Mutating a helical minibinder against PatD

The target is the heterocyst frequency control protein PatD from Argonema, possibly a single domain of it: MLPPNLSVRYQKFQQALEQLQQTAAQEKADSVKLRDSFGEVQQIFQSQIANLSGNELDSATLPSVQSYLTEIDKELRLLSIDVMFLQAARRSETAQARLTKISDRLHTLIAYCQALLQVQ

The starting binder has 65 residues: SREEKARIVAETFDKLKADLAQKIADIQKAAESGESDEVVDEKIKAEPDEVTRKVEDLFDEVFGQ

Modelled complex:
Amino acid sequence: MLPPNLSVRYQKFQQALEQLQQTAAQEKADSVKLRDSFGEVQQIFQSQIANLSGNELDSATLPSVQSYLTEIDKELRLLSIDVMFLQAARRSETAQARLTKISDRLHTLIAYCQALLQVQ
Amino acid sequence: SREEKARIVAETFDKLKADLAQKIADIQKAAESGESDEVVDEKIKAEPDEVTRKVEDLFDEVFGQ
Repeated sequence: MLPPNLSVRYQKFQQALEQLQQTAAQEKADSVKLRDSFGEVQQIFQSQIANLSGNELDSATLPSVQSYLTEIDKELRLLSIDVMFLQAARRSETAQARLTKISDRLHTLIAYCQALLQVQ
Repeated sequence: SREEKARIVAETFDKLKADLAQKIADIQKAAESGESDEVVDEKIKAEPDEVTRKVEDLFDEVFGQ
């Protein structure tokens, strides 16, 4: 189970992911709005999530949380590459395929946050 | 240590992403010579799977068993 201060950080991170997911789902997705929303997700991850200390968690919980953190870090880096490919897309069909992939990754990231917040 | 592993991933990923950005820029520069949007998108389409595999391999190598 996460301590309350860490739980609040992951809740904030999940809310940022949900905001980005909503932005990516808009038919008239604004590339500036999408980029800004992704930047918020990255900033929260780096400032509040990636700096997890082992002193904040007991020895039984720490390996599980670190495993989720590693998976989240990987998915965020893959997401940043998908955003680069979205920005490079020339045709609307190509851009929509990238947005679908981005939405799938966001679903995975949100699921990781939900599972982490329910870890005992 | 986990901190050292995180540094290795960050450094390697930064190089990988910079290489990717250069490849995309080269493809877009070729488009200025008259290539169709279909050709440009097709060239870019080949890059995501390779990069994804490299990132997955990086994490497996650094954090895996």

The site is a largely helical face of PatD. Its middle is nonpolar, formed by L78, I81, M84 and F85. To one side lie Q66, T70 and the charged D73, K74 and R77; to the other is a loop carrying R90 and R91, followed by T94 and R98. The binder lays two helices across this face. Every structure and every change in binding here is predicted, not measured. Each variant is built on the best design so far, the incumbent, and compared with it. Mutations are always in the binder.

D37W/D41M, written D37->W/D41->M from here on, yields a binder predicted to grip the target far less firmly. In the incumbent's second helix, D37 forms a salt bridge with target R90, while D41 hydrogen-bonds to T94 and the backbone of R90 and R91. The variant has no reliable placement on PatD. Removing both carboxylates beside this basic loop may be the cause, though their effects cannot be separated.

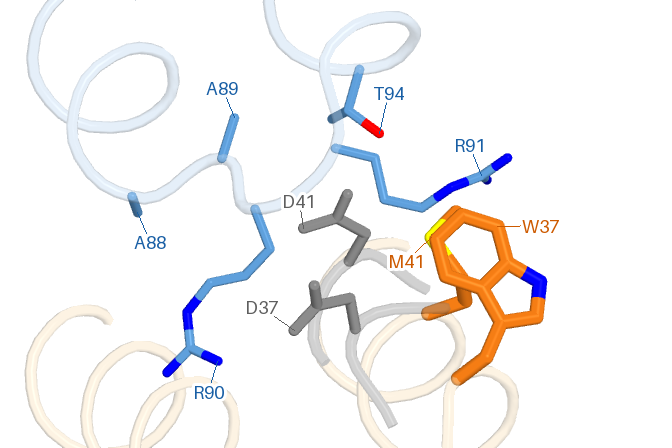
D37->W/D41->M laid onto the earlier design's pose near target R90, R91 and T94, with old side chains gray, new ones orange and target residues blue. Throughout, dashed lines are the polar contacts of just the one model drawn; the text follows the consensus of the predictions, so the two can differ.

R2->N/V9->A, both in the first helix, leaves the predicted interaction essentially alone. R2 hydrogen-bonds to target T70 and the Q66 backbone, whereas the shorter asparagine only grazes Q66. Alanine also gives up V9's contact with R77. These contacts seem to contribute little.

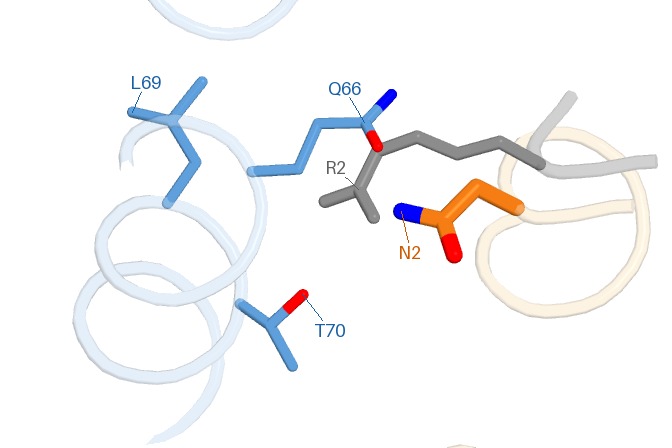
R2->N with target Q66, L69 and T70.

The E38->D/D41->W variant is modelled as neither stronger nor weaker. W41 trades the aspartate's hydrogen bonds for broad contact with target F85, the A88 to R91 stretch and T94. D38 gains a salt bridge to R91 and binder D49 gains one to R98, while L20 and I24 lose F85. The new packing and charge pairs may offset what is lost.

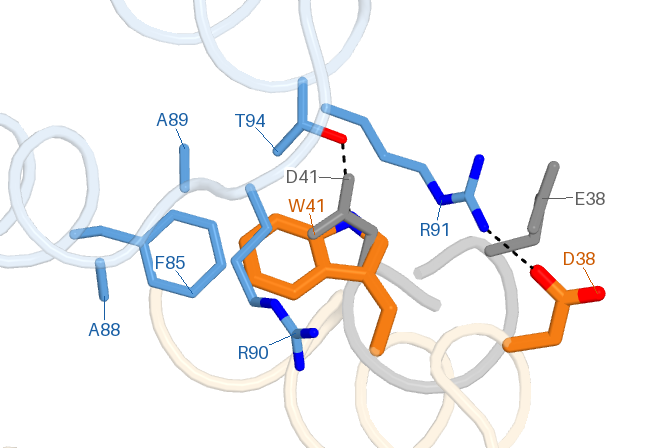
E38->D/D41->W with target F85, A88, A89, R90, R91 and T94.

With R2->Y/E47->A, the predicted affinity stays about where it was. Tyrosine still rests on target Q66 and hydrogen-bonds to T70, although the bond to the Q66 backbone goes. A47 touches F85 as the glutamate does, suggesting that this contact needs no long side chain.

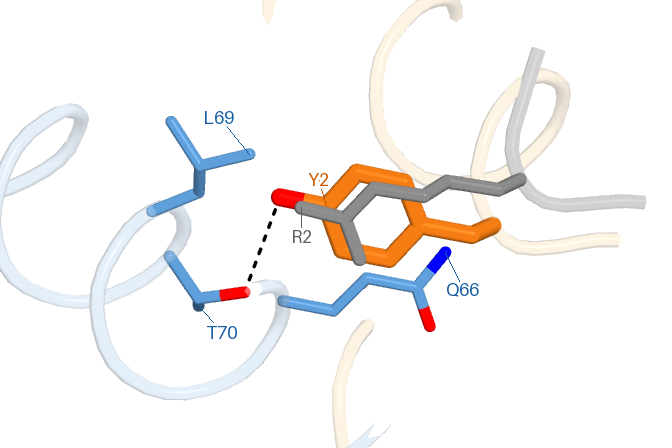
R2->Y with target Q66, L69 and T70.

For R2->W/E11->S, the computed effect on binding is favorable, and this becomes the incumbent. Tryptophan preserves the hydrogen bonds to target T70 and the Q66 backbone and also reaches L69. An indole offers both a hydrogen-bond donor and a broad nonpolar face, which may suit this mixed patch. Position 11 makes no lasting contact either way, but an indirect contribution remains possible.

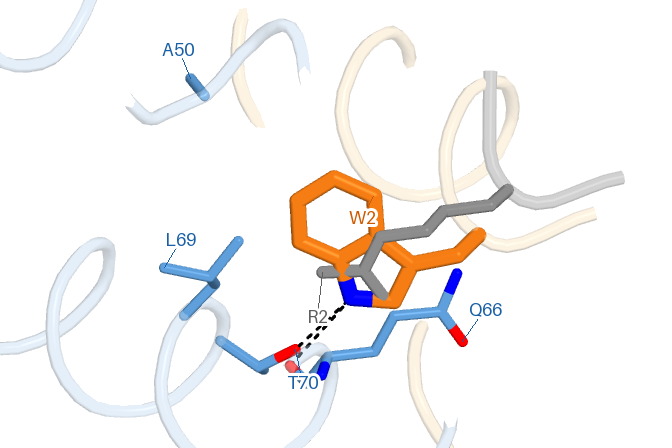
R2->W with target A50, Q66, L69 and T70.

W2->R/E42->A is likely a setback for predicted binding. Arginine makes the same hydrogen bonds but loses target L69, and position 42 stays off the interface. Elsewhere, binder I44 and K45 pick up A88 and T94, while A21 loses M84. Since S11 is still present, the result points toward tryptophan as the source of the preceding gain, though E42->A clouds the comparison.

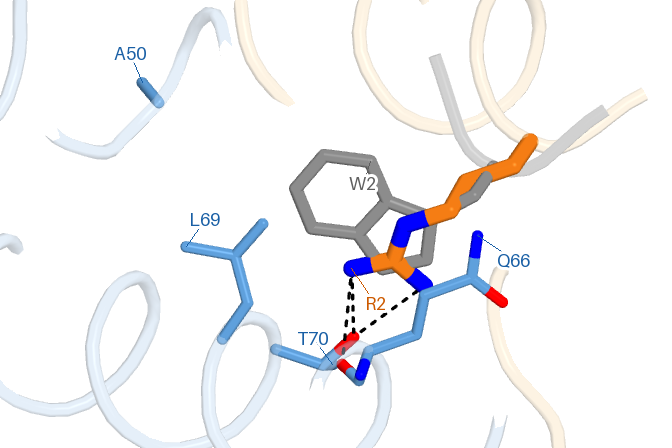
W2->R with target A50, Q66, L69 and T70.

F13->L/D37->S gives a binder expected to hold the target less firmly. F13 spans target R77 and I81, but leucine reaches only R77. Serine gives up the R90 salt bridge and touches R91 instead. Nearby in the first helix, V9 loses R77, and K17 loses S80 and M84. Removing the aromatic ring may loosen that helix, although either mutation could be responsible.

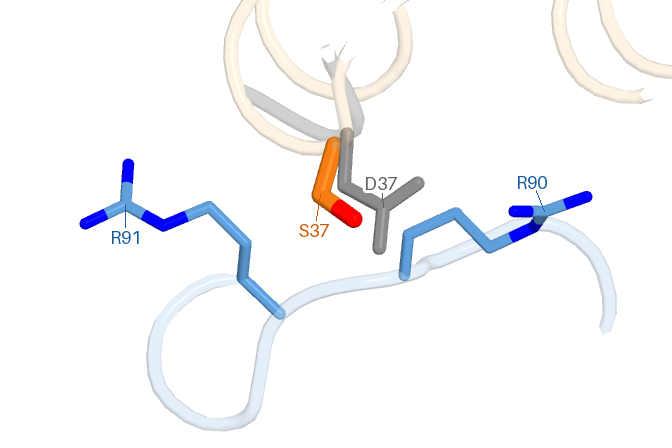
D37->S with target R90 and R91.

V51->A/D57->N has little effect on the predicted interaction. Alanine still meets target I81, and position 57 has no persistent contact before or after. Binder L20 and A21 lose M84 and K17 loses its bond to S80, while I44 gains A88. The valine's extra bulk appears dispensable.

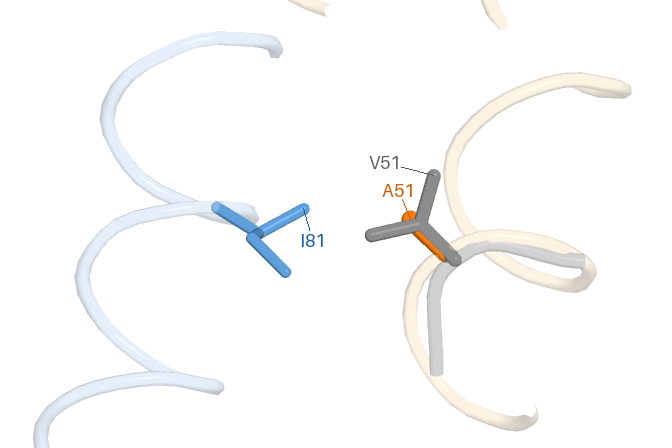
V51->A with target I81.

The E3->D/V40->I variant is predicted to bind about as well as the incumbent. E3 only brushes target L52, and the shorter aspartate no longer holds that contact. I40 lies against R90 just as valine does, so its extra carbon finds no new partner.

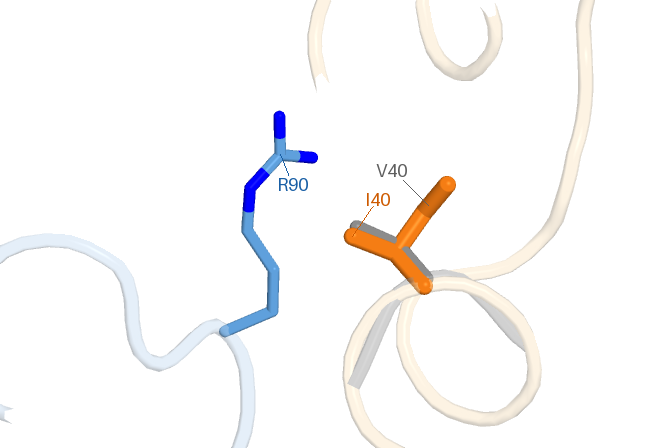
V40->I with target R90.

With E38->W/E47->Q, the modelled affinity hardly moves. Tryptophan turns a glancing touch on target R91 into real packing, and glutamine keeps the contact with F85. Added contact at this edge brings no evident benefit, and position 47 again seems not to need its charge.

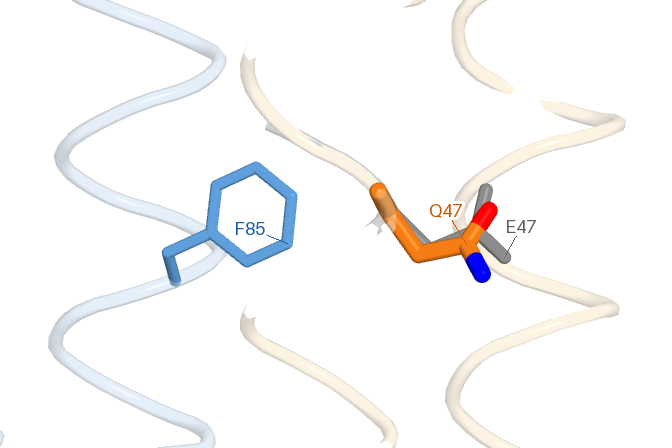
E47->Q with target F85.

The predicted effect of P48->A/F63->M on binding is favorable, and it takes over as incumbent with W2 and S11 retained. A48 keeps target F85 but drops proline's contact with R98, while M63 takes the phenylalanine's place against T70. Along the second helix, I44 gains A88, K45 gains F85 and D49 forms a salt bridge with R98; the first helix loses some contact with M84 and F85. Replacing a mid-helix proline restores a backbone hydrogen-bond donor and may let the helix seat better, but the methionine could share the credit.

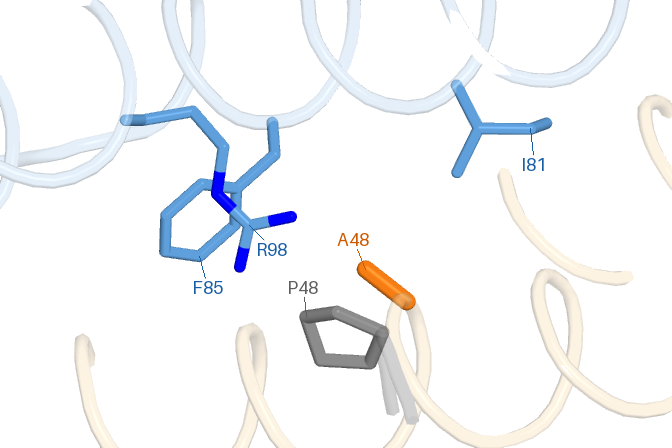
P48->A with target I81, F85 and R98.

D41->L/F59->K looks like a large setback in predicted binding, leaving no dependable model of the complex. Leucine cannot reproduce D41's hydrogen bonds to the target loop and T94. F59 lies across T70, D73, K74 and R77, and lysine would replace that ring with a positive charge beside K74 and R77. Since tryptophan was tolerated at 41 alongside D38, losing the aspartate need not be the whole explanation.

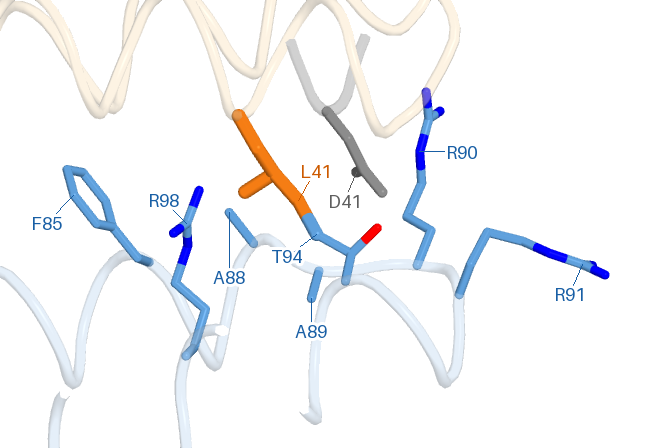
D41->L with target F85, A88, A89, R90, R91, T94 and R98.

F13->Y/I24->L yields a binder predicted to grip about as firmly as the incumbent. Tyrosine stays on target R77 and adds a hydrogen bond to its backbone, but loses I81, as do binder K17 and L20. L24 only skims M84 and A88, where isoleucine sits against M84. Keeping a ring along the arginine may matter more than reaching I81.

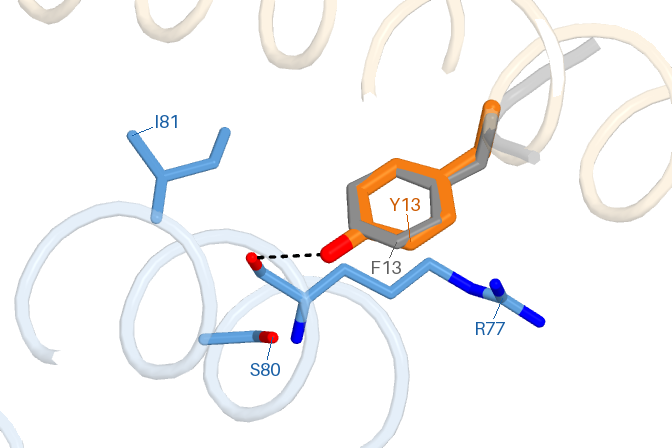
F13->Y with target R77, S80 and I81.

F13->W/K45->M leaves the computed interaction much as it is. Tryptophan covers target R77 and I81 and extends to S80, while methionine keeps the lysine's contact with F85. Binder K17 loses I81 and I24 loses M84. Position 13 seems to accept any of these aromatics, without profiting from a bigger one.

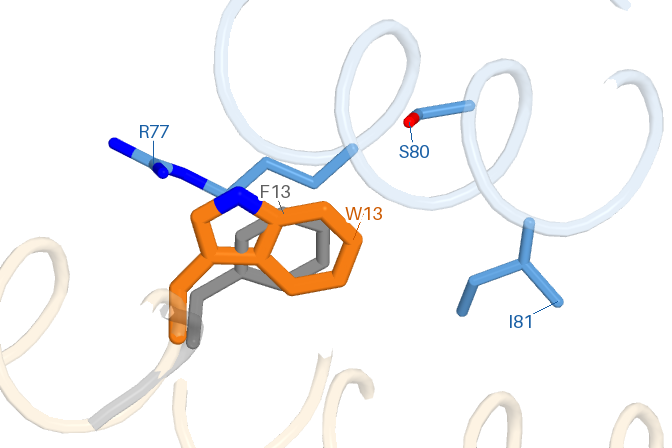
F13->W with target R77, S80 and I81.

The A10->V/D49->E variant comes out neither stronger nor weaker in the prediction. Valine, like alanine, only grazes target R77. Glutamate keeps the charge at 49 yet loses the salt bridge to R98, which suggests that this bridge alone does not account for the incumbent's advantage.

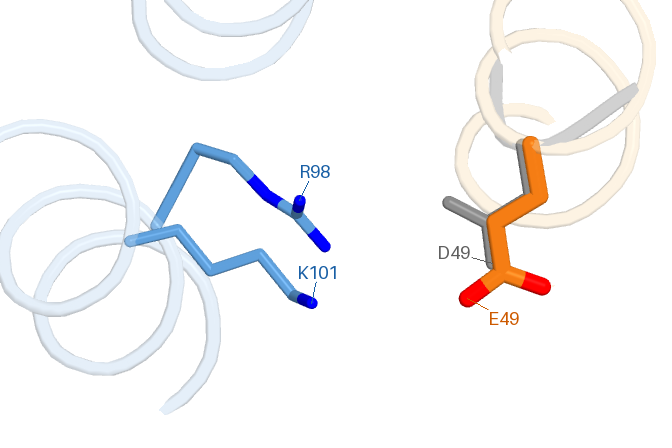
D49->E with target R98 and K101.

With W2->Y/D37->A, the expected affinity is about unchanged. Tyrosine retains target Q66 and the hydrogen bond to T70 but loses L69. Alanine still touches R90 and R91 without the salt bridge. Neither lost contact appears essential, so L69 is at best a partial explanation for tryptophan's showing. The result also shifts suspicion toward the leucine in F13->L/D37->S.

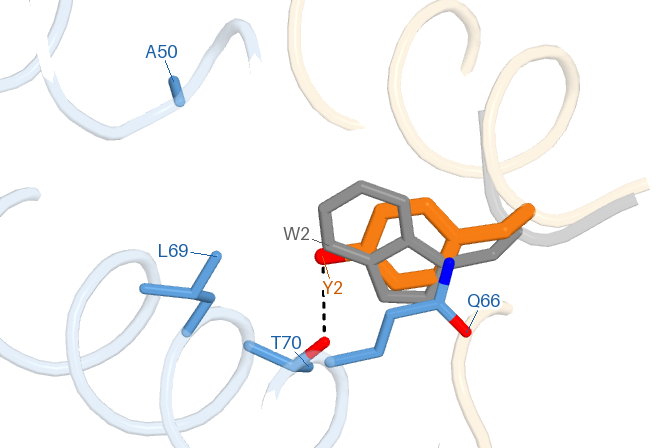
W2->Y with target A50, Q66, L69 and T70.

For K17->D/F59->E, the predicted effect on binding is unfavorable. D17 loses target I81 and the hydrogen bond to S80 but pairs with R77, as does binder D14. E59 forms a salt bridge with K74, yet loses D73 and R77 and sits near the like-charged E71. Binder F13, I44 and A48 also lose nonpolar contacts. The new charge pairs apparently cannot make up for the lost packing, though the blame cannot be assigned to one mutation.

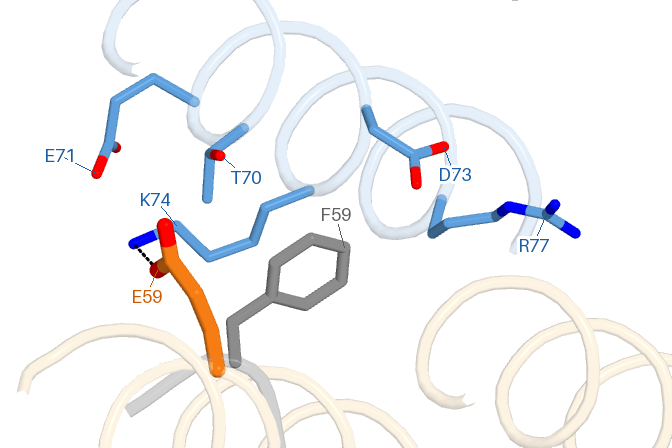
F59->E with target T70, E71, D73, K74 and R77.

The best design carries R2->W/E11->S/P48->A/F63->M and is predicted to bind far better than the start, with a confidently modelled interface: SWEEKARIVASTFDKLKADLAQKIADIQKAAESGESDEVVDEKIKAEADEVTRKVEDLFDEVMGQ

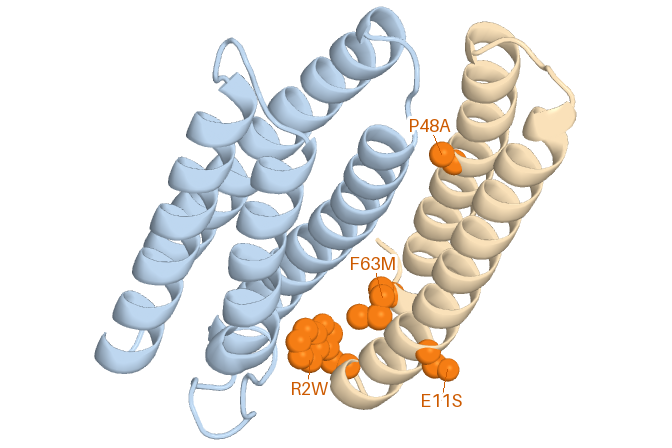
The whole final complex, with the target pale blue, the binder pale orange and side chains that differ from the start as orange spheres.

The predictions favor a binder that covers PatD's nonpolar middle and sets aromatic rings against the polar flank around T70 and R77. Binder L20, I24, I44, A48, V51, T52 and V55 cover target L78, I81, M84 and F85, with K17 hydrogen-bonding to S80. Alanine suffices at 47 and 51. Tryptophan is the preferred choice at 2, against Q66, L69 and T70, with tyrosine close behind. Position 13 takes phenylalanine, tyrosine or tryptophan along R77, and 59 is best left as phenylalanine. Alanine at 48 and methionine at 63 are favored as a pair.

At the target's R90 loop, the models support keeping D41 and its hydrogen bonds, although tryptophan passes when accompanied by D38. The salt bridges from 37 and 49 look optional, and extra bulk at 10, 38 or 40 brings no predicted gain. The changes to avoid, each seen only alongside another mutation, are a charge at 59, aspartate at 17, leucine at 13, a return to arginine at 2, and methionine or leucine at 41.